Biochemist: The target is an Ig-like domain of human neuronal cell adhesion molecule: PTWIVKQPEYAVVQRGSMVSFECKVKHDHTLSLTVLWLKDNRELPSDERFTVDKDHLVVADVSDDDSGTYTCVANTTLDSVSASAVLS

The starting antibody Fv, numbered sequentially along each chain, is: VH: EVQLVESGGGVVQPGGSLRLSCAASGFQFNQFELSWIRQAPGKGLEWVSGIDGDGDYIYYRDSVKGRFTISRDNSRKTLYLQMNSLRAEDTAVYYCARGGAGIGFIIAFAYWGQGTTVTVSS VL: DIVMTQTPLSLPVTPGEPASISCRSNQDLVNNDGNNLLEWYLQKPGQSPRLLIYKASDRYSGVPDRFSGSGAGTDFTLRISRVEAEDVGVYYCMQTLQRPYTFGQGTKVDIK

Predicted starting complex, target first:
Amino acid sequence: PTWIVKQPEYAVVQRGSMVSFECKVKHDHTLSLTVLWLKDNRELPSDERFTVDKDHLVVADVSDDDSGTYTCVANTTLDSVSASAVLS
Amino acid sequence: EVQLVESGGGVVQPGGSLRLSCAASGFQFNQFELSWIRQAPGKGLEWVSGIDGDGDYIYYRDSVKGRFTISRDNSRKTLYLQMNSLRAEDTAVYYCARGGAGIGFIIAFAYWGQGTTVTVSS
Amino acid sequence: DIVMTQTPLSLPVTPGEPASISCRSNQDLVNNDGNNLLEWYLQKPGQSPRLLIYKASDRYSGVPDRFSGSGAGTDFTLRISRVEAEDVGVYYCMQTLQRPYTFGQGTKVDIK
Repeated sequence: PTWIVKQPEYAVVQRGSMVSFECKVKHDHTLSLTVLWLKDNRELPSDERFTVDKDHLVVADVSDDDSGTYTCVANTTLDSVSASAVLS
Repeated sequence: EVQLVESGGGVVQPGGSLRLSCAASGFQFNQFELSWIRQAPGKGLEWVSGIDGDGDYIYYRDSVKGRFTISRDNSRKTLYLQMNSLRAEDTAVYYCARGGAGIGFIIAFAYWGQGTTVTVSS
Repeated sequence: DIVMTQTPLSLPVTPGEPASISCRSNQDLVNNDGNNLLEWYLQKPGQSPRLLIYKASDRYSGVPDRFSGSGAGTDFTLRISRVEAEDVGVYYCMQTLQRPYTFGQGTKVDIK
């Protein structure tokens, strides 16, 4: 079974700063794992300020438009889990 | 907007090699599993190979194992299919496809390229 | 490998009338979360395939509501409530429960 070992955490940051969300997942290693990051349940913008790297989502040069709920989704063919954190 | 553009198709003799490329734009490339799906002339769709976002999990249909190698270069946002020891039955249009984004498991090929044609003939 | 069987393979239709396509798998497509990992695609002449339905019954964004999917386990149906001329093409079901992902043979829908 799939489960989230470390969830992303709520963040309050000032305009222009950088924020990082972490999502660590434990899963059955016989199954491929897909980890996706969503903003407000939608696919992330194709903006260079957004970097998805291993267990992290980094948002650089934060603007007011970046506020919202960020969700990591961990999928295998057998099951799915997710966790969310708010950026304000 | 999400775009997938295949290239590298052509005419080759049996036993030959070709390398297909799929140039991607408009999305966070390294998040998504990508697949090659082919369609022989007048025939149905056939999934060929897939690779996860990090390249850690690689899958092939049995008929291409040992002959085809899927790979990706996340810095160049490009998916590849190296095809060796080509046979007549590999003749097809080859599509690059990406799944949708969503909560729950979705390998729902929401985005497809236009395809590139591979013809293996003597 | 999971075998997907579509019926009929050819389906002549009259615009304005309903149509149904059946897809059967040789094993249960339900995952541990209770989702049926069955998808429907339409390939119009000369085009790449287009996703219609995922998780057996969920309509993908931008797909007209005349398309609906139903079924569970091993038996699935795509319904078109009122066929339009633009709906001609080949419809495929596909399972994503396990790799290799496998398609049905296709159902060619054409105007009578």

Structural biologist: Every structure and binding outcome here is computed rather than measured.

Biochemist: What does the first trial, heavy G104F + light N32S + light D33F, do?

Structural biologist: Computed binding goes down sharply, leaving no reliable pose. Originally, heavy Gly104 in CDR-H3 hydrogen-bonds through its backbone to target Asn75 and Ser80, while light Asn32 and Asp33 in CDR-L1 hold target Leu78 through Ser80. Added bulk may disturb this close fit.

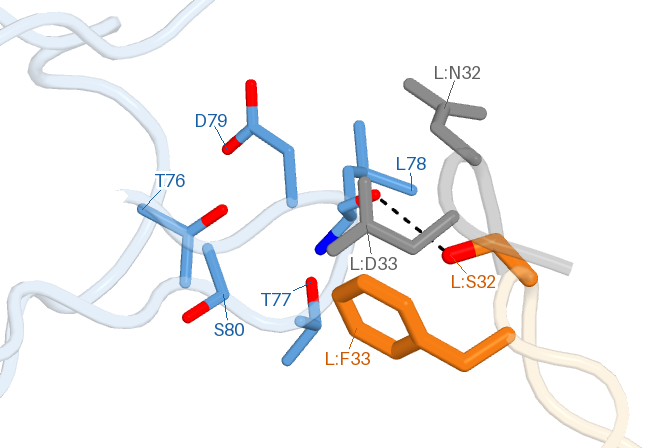
Light D33F + N32S near target Leu78, Asp79 and Ser80, with old side chains gray, new ones orange and target residues blue. Dashes in these pictures mark polar contacts in a single prediction; a bond that most other predictions lack is treated as absent in the text.

Biochemist: And heavy F32Y + heavy G102I + light N32V?

Structural biologist: The predicted effect is strongly negative, and the pose becomes uncertain. Heavy Phe32 in CDR-H1 originally rests against target Leu36 and Glu43, with heavy Gly102 skimming the strands nearby. Light Asn32, against target Leu78, changes too, so the cause is unresolved.

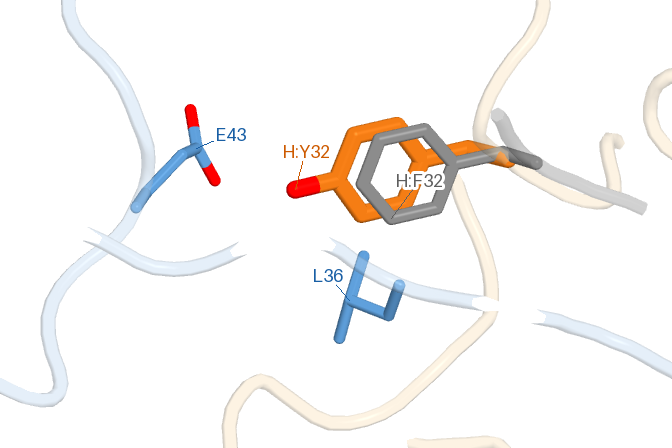
Heavy F32Y beside target Leu36 and Glu43.

Biochemist: What about heavy Q31W + heavy Y57N + light R99H?

Structural biologist: It ranks far lower, without a dependable pose. Heavy Gln31 and Tyr57 normally hydrogen-bond to the backbone of target Trp37 and His29, respectively, while light Arg99 is peripheral. Tryptophan may not fit where slender glutamine reaches a strand.

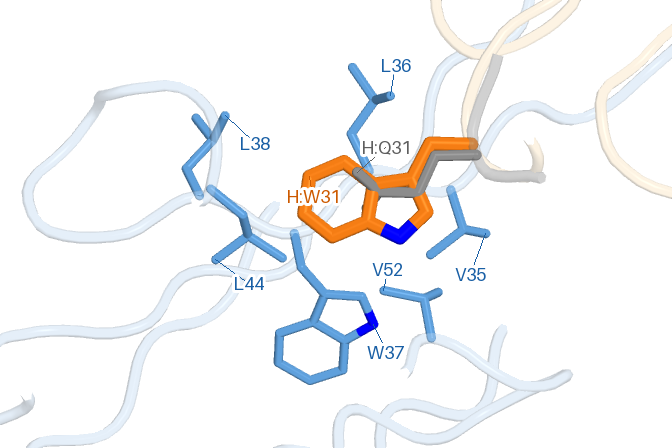
Heavy Q31W, laid onto the earlier design's pose, near target Leu36, Trp37 and Val52.

Biochemist: How does heavy F105I + light T96S + light R99H compare?

Structural biologist: Computed binding is about level, so the starting design remains the current lead. Heavy Ile105 grazes target Asn75, as phenylalanine does, and the CDR-L3 substitutions affect only marginal contacts. A salt bridge appears between heavy Asp54 and target Lys54, without evident benefit.

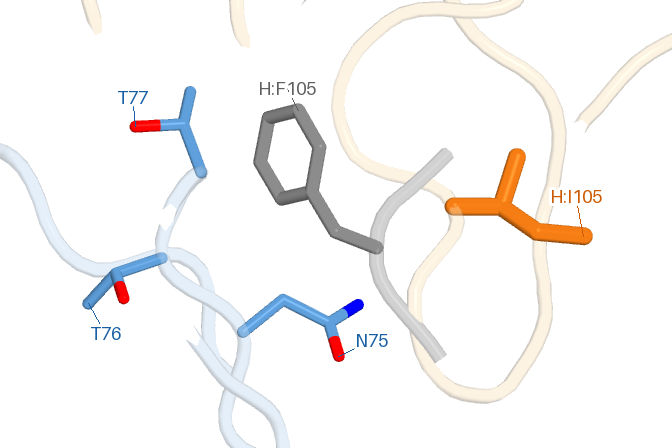
Heavy F105I near target Asn75, Thr76 and Thr77.

Biochemist: What happens with heavy F32N alone?

Structural biologist: It is predicted to diminish binding greatly, and no trustworthy pose emerges. Small, polar asparagine presumably cannot replace the ring lying against target Leu36 and Glu43, though that ring may also support its own loop.

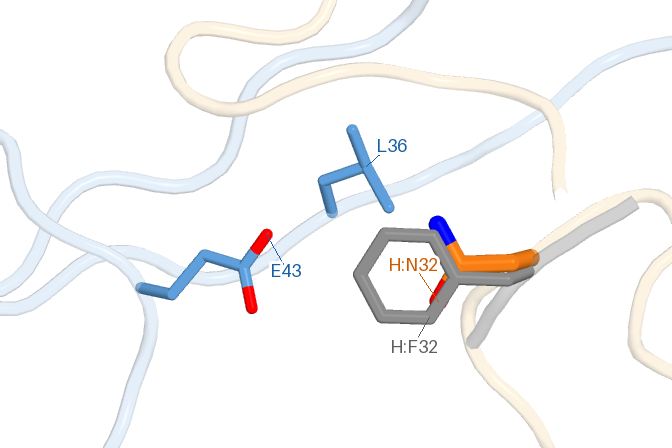
Heavy F32N next to target Leu36 and Glu43.

Biochemist: And heavy G102W + G104Y + I106Q, all in CDR-H3?

Structural biologist: That ranks lower. Heavy Trp102 reaches target Glu43, but heavy Tyr104 loses glycine's backbone hydrogen bonds to target Asn75 and Ser80, and heavy Gln106 makes no lasting contact. Light Asn31 also loses its bond to target Leu78. Large rings may keep the loop from settling closely.

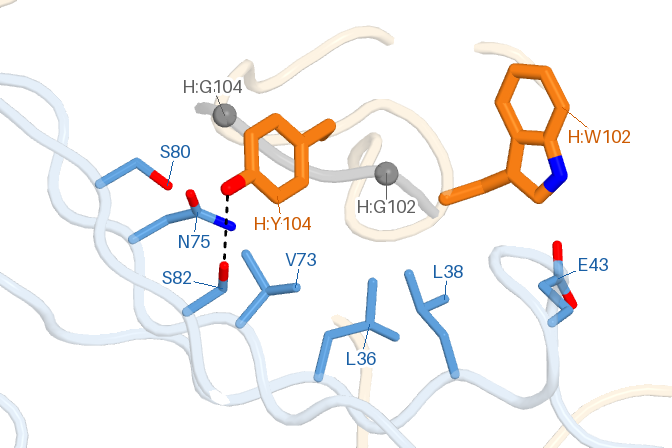
Heavy G104Y + G102W near target Glu43, Asn75 and Ser80.

Biochemist: What comes of heavy F32A + heavy G104H + light D33N?

Structural biologist: It is expected to reduce affinity severely, with no credible pose. Losing the heavy Phe32 ring could suffice, judging from heavy F32N. However, heavy Gly104 and light Asp33, both hydrogen-bonded to target Ser80, change as well.

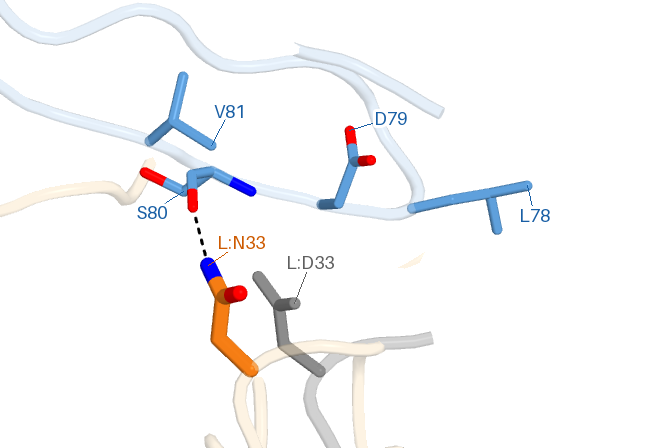
Light D33N beside target Leu78, Asp79 and Ser80.

Biochemist: And heavy F105I by itself?

Structural biologist: Computed binding goes up, making this the current lead. Where phenylalanine only brushes target Asn75, heavy Ile105 forms a backbone hydrogen bond to it. The smaller, branched residue may let CDR-H3 sit better, an advantage that the accompanying light substitutions apparently mask in the earlier combination.

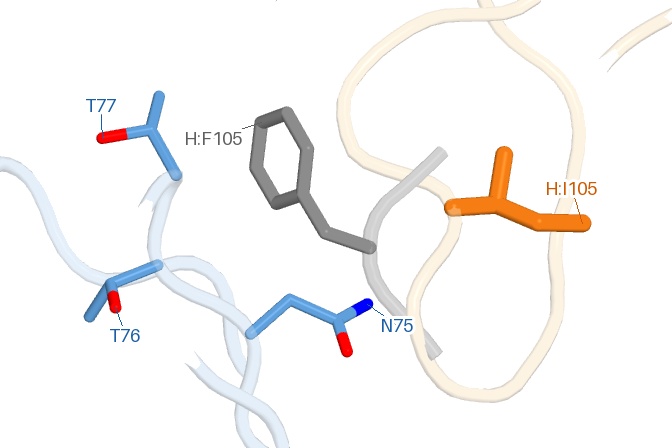
Heavy F105I alongside target Asn75, Thr76 and Thr77.

Biochemist: What does heavy G26F + heavy Y57W + light D33N give?

Structural biologist: The predicted effect is negative. Heavy Phe26 stays marginal near target Ser46, and heavy Trp57 in CDR-H2 keeps tyrosine's contacts with target Leu31 and Ser32. Light Asn33 still meets target Asp79 and Ser80 but loses aspartate's backbone bond to target Leu78, which may be the cost.

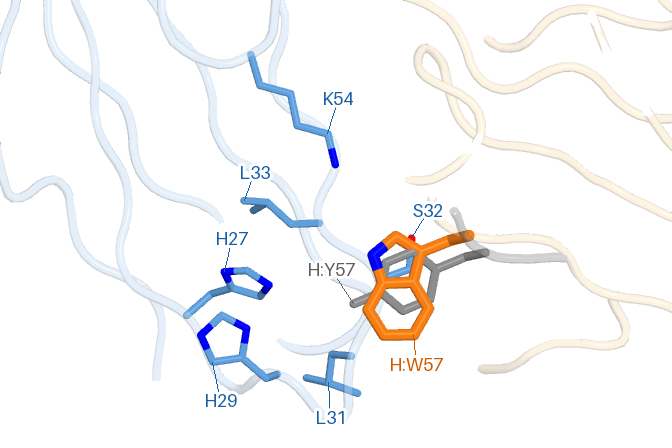
Heavy Y57W near target His29, Leu31 and Ser32.

Biochemist: How about heavy G26F + Q28M + Y59W?

Structural biologist: This ranks higher, and all three substitutions enter the current lead. In CDR-H1, heavy Met28 trades glutamine's hydrogen bond to the target Pro45 backbone for contact with target Phe50 and Val52, hydrophobic partners that suit methionine. Heavy Trp59 lies against target Ser32 as tyrosine does, and heavy Phe26 hardly engages. Methionine is a plausible contributor, but is not isolated.

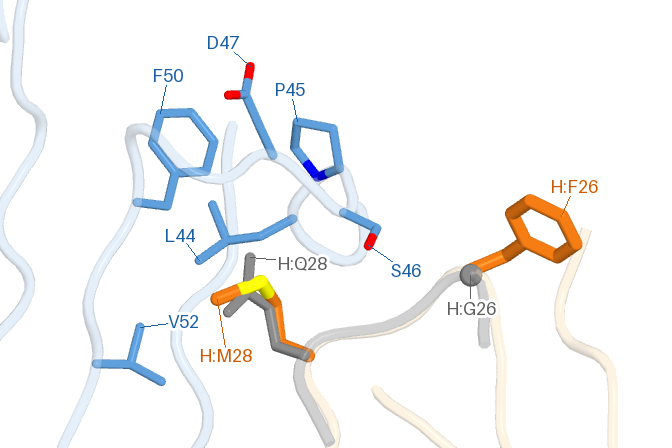
Heavy Q28M + G26F near target Pro45, Ser46, Phe50 and Val52.

Biochemist: And heavy D54W + Y57W + I107V?

Structural biologist: The combination is predicted to boost binding and becomes the current lead. Heavy Trp54 exchanges aspartate's salt bridge with target Lys54 for contact with target Asp53 and Lys54, while heavy Asp56 takes over the bridge. Heavy Trp57 gives up tyrosine's hydrogen bonds to the target backbone but covers target Thr30 through Ser32. Broad rings may suit these loops, although Y57W also appears in the earlier, lower-ranked combination.

Heavy residue 107 has no stable contact either way. Elsewhere, heavy Gly102 gains a backbone bond to target Asn75, heavy Ile103 shifts from target Thr71 to Val73, and heavy Phe32 leaves target Leu36.

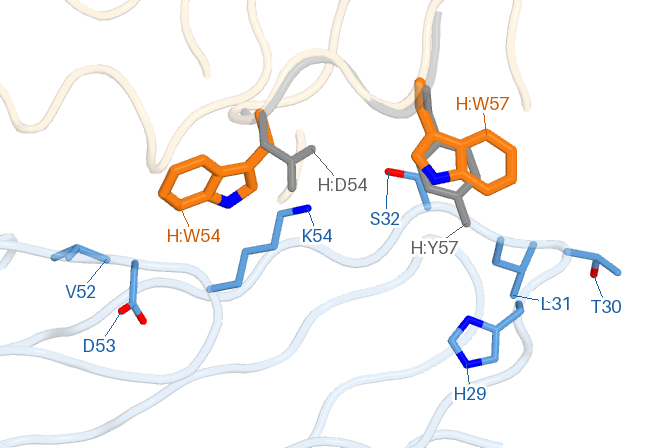
Heavy Y57W + D54W near target Thr30, Leu31, Ser32, Asp53 and Lys54.

Biochemist: What follows from heavy R98H + heavy A101I + light N31D?

Structural biologist: Computed binding goes down steeply, and the pose is unresolved. In the current lead, heavy Arg98 forms a salt bridge with target Glu43, heavy Ala101 nestles against that glutamate, and light Asn31 bonds to the backbone of target Thr77 and Leu78. Mostly neutral histidine, bulkier isoleucine and aspartate, which lacks asparagine's donor, could each disrupt these contacts.

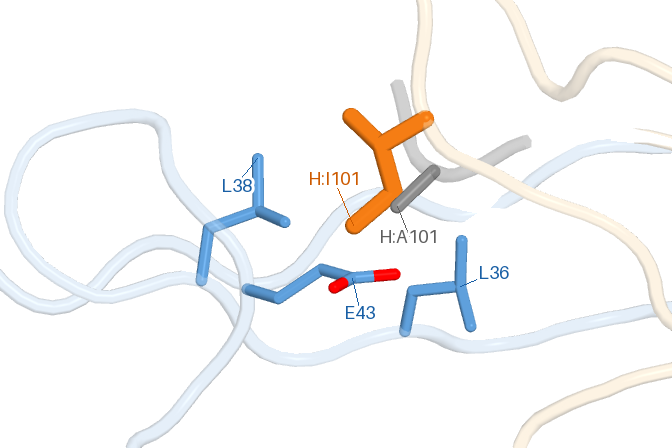
Heavy A101I near target Leu36, Leu38 and Glu43.

Biochemist: And heavy M28R + N30V + W57K?

Structural biologist: It is expected to reduce affinity. Heavy Arg28 bonds to the backbone of target Pro45, Asp47 and Phe50 but loses methionine's contact with target Val52. Heavy Val30 cannot keep asparagine's hydrogen bond to that same valine. Heavy Lys57 reaches the target His29 backbone but leaves target Thr30. The new hydrogen bonds apparently fail to compensate.

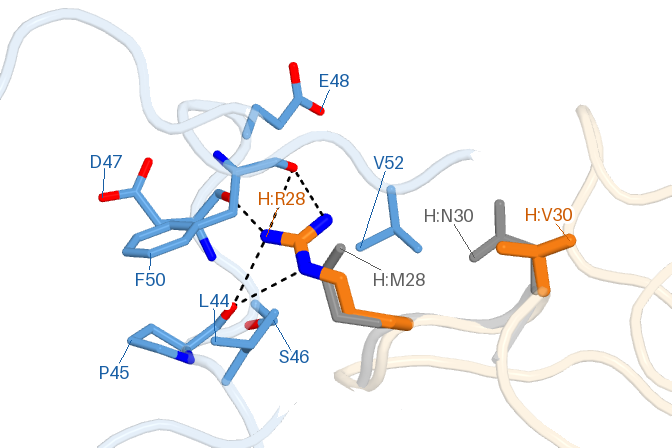
Heavy M28R + N30V near target Pro45, Asp47, Phe50 and Val52.

Biochemist: Where does heavy M28Q + W57H + W59Y land?

Structural biologist: It ranks lower. Heavy Gln28 returns to target Leu44 and Pro45, abandoning Phe50 and Val52. Heavy His57 retains only target Ser32, which heavy residue 59 touches with either ring. Reduced hydrophobic coverage is a reasonable inference.

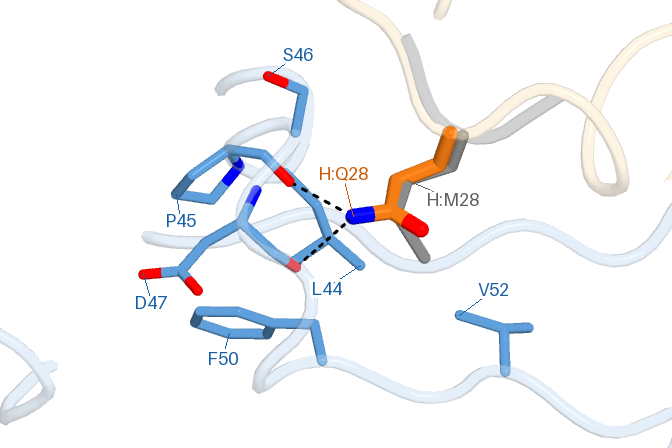
Heavy M28Q near target Leu44, Pro45, Phe50 and Val52.

Biochemist: What about heavy F26N + light T96A + light L97M?

Structural biologist: The predicted effect is roughly neutral, and the current lead stays. Heavy residue 26 only skirts target Ser46, and the light residues make at most glancing contact around target Thr77, so these positions seem tolerant. Heavy Gly102 loses its bond to target Asn75 and heavy Ile103 shifts, at no clear cost.

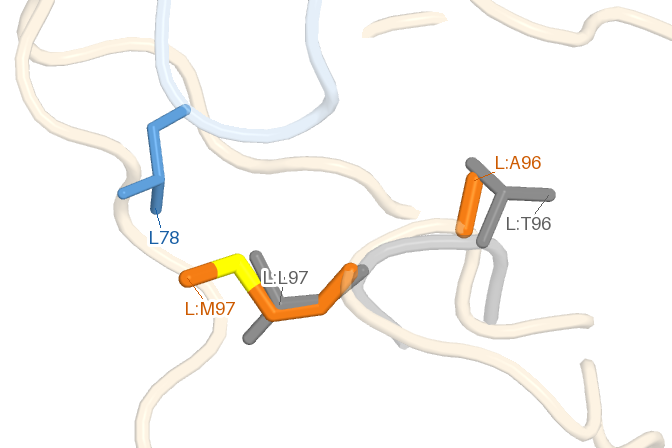
Light L97M + T96A near target Leu78.

Biochemist: And light L37Y?

Structural biologist: It is predicted to diminish binding substantially. Light Leu37 in CDR-L1 only brushes target Thr77, and tyrosine makes no persistent contact. Yet light Asn31 and Asn32 lose their hydrogen bonds to target Leu78, and heavy Ala101 leaves target Glu43. The larger ring probably displaces the neighboring loops.

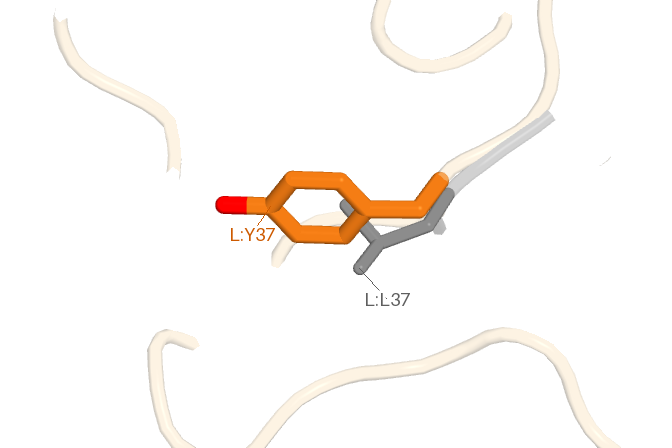
Light L37Y, with the old binder laid onto the new pose and no target residue close enough to be drawn.

Biochemist: Which design is best overall?

Structural biologist: The one carrying heavy G26F + Q28M + D54W + Y57W + Y59W + F105I + I107V, with the light chain unchanged. It ranks far higher than the start, with a confidently predicted interface: VH: EVQLVESGGGVVQPGGSLRLSCAASFFMFNQFELSWIRQAPGKGLEWVSGIDGWGDWIWYRDSVKGRFTISRDNSRKTLYLQMNSLRAEDTAVYYCARGGAGIGIIVAFAYWGQGTTVTVSS VL: DIVMTQTPLSLPVTPGEPASISCRSNQDLVNNDGNNLLEWYLQKPGQSPRLLIYKASDRYSGVPDRFSGSGAGTDFTLRISRVEAEDVGVYYCMQTLQRPYTFGQGTKVDIK

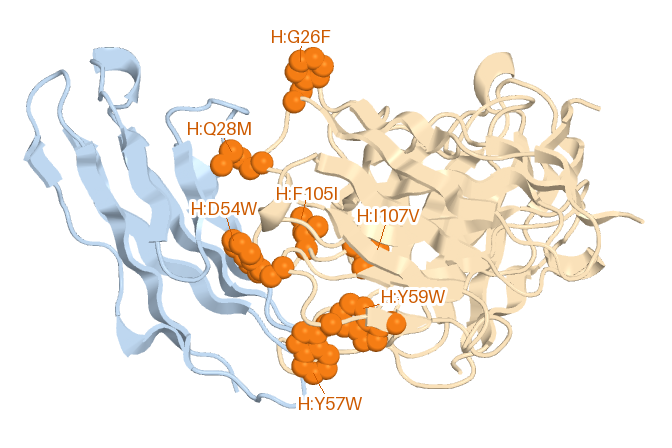
The whole final complex, with the target pale blue, the binder pale orange and side chains that differ from the start as orange spheres.

Biochemist: So what does this target want from a binder?

Structural biologist: The predictions favor a compact CDR-H3, with heavy Gly102, Gly104 and Ile105 offering backbone hydrogen bonds to target Asn75. At target Glu43, they favor aromatic heavy Phe32, positive heavy Arg98 and small heavy Ala101. Hydrophobic heavy Met28 suits target Phe50 and Val52, while polar heavy Asn30 and Gln31 bond to exposed strand backbone. Large aromatics at heavy 54, 57 and 59 cover the loops around target Ser32 and Lys54, with heavy Asp56 supplying the opposite charge to that lysine. Light Asn31, Asn32 and Asp33 hold target Thr77 through Ser80.

The predictions disfavor asparagine at heavy 32 and tyrosine at light 37 most clearly, since those substitutions stand alone. Bulk at the CDR-H3 glycines and changes to light 31 through 33 also look unfavorable, though that evidence, like most of these preferences, comes from combined substitutions.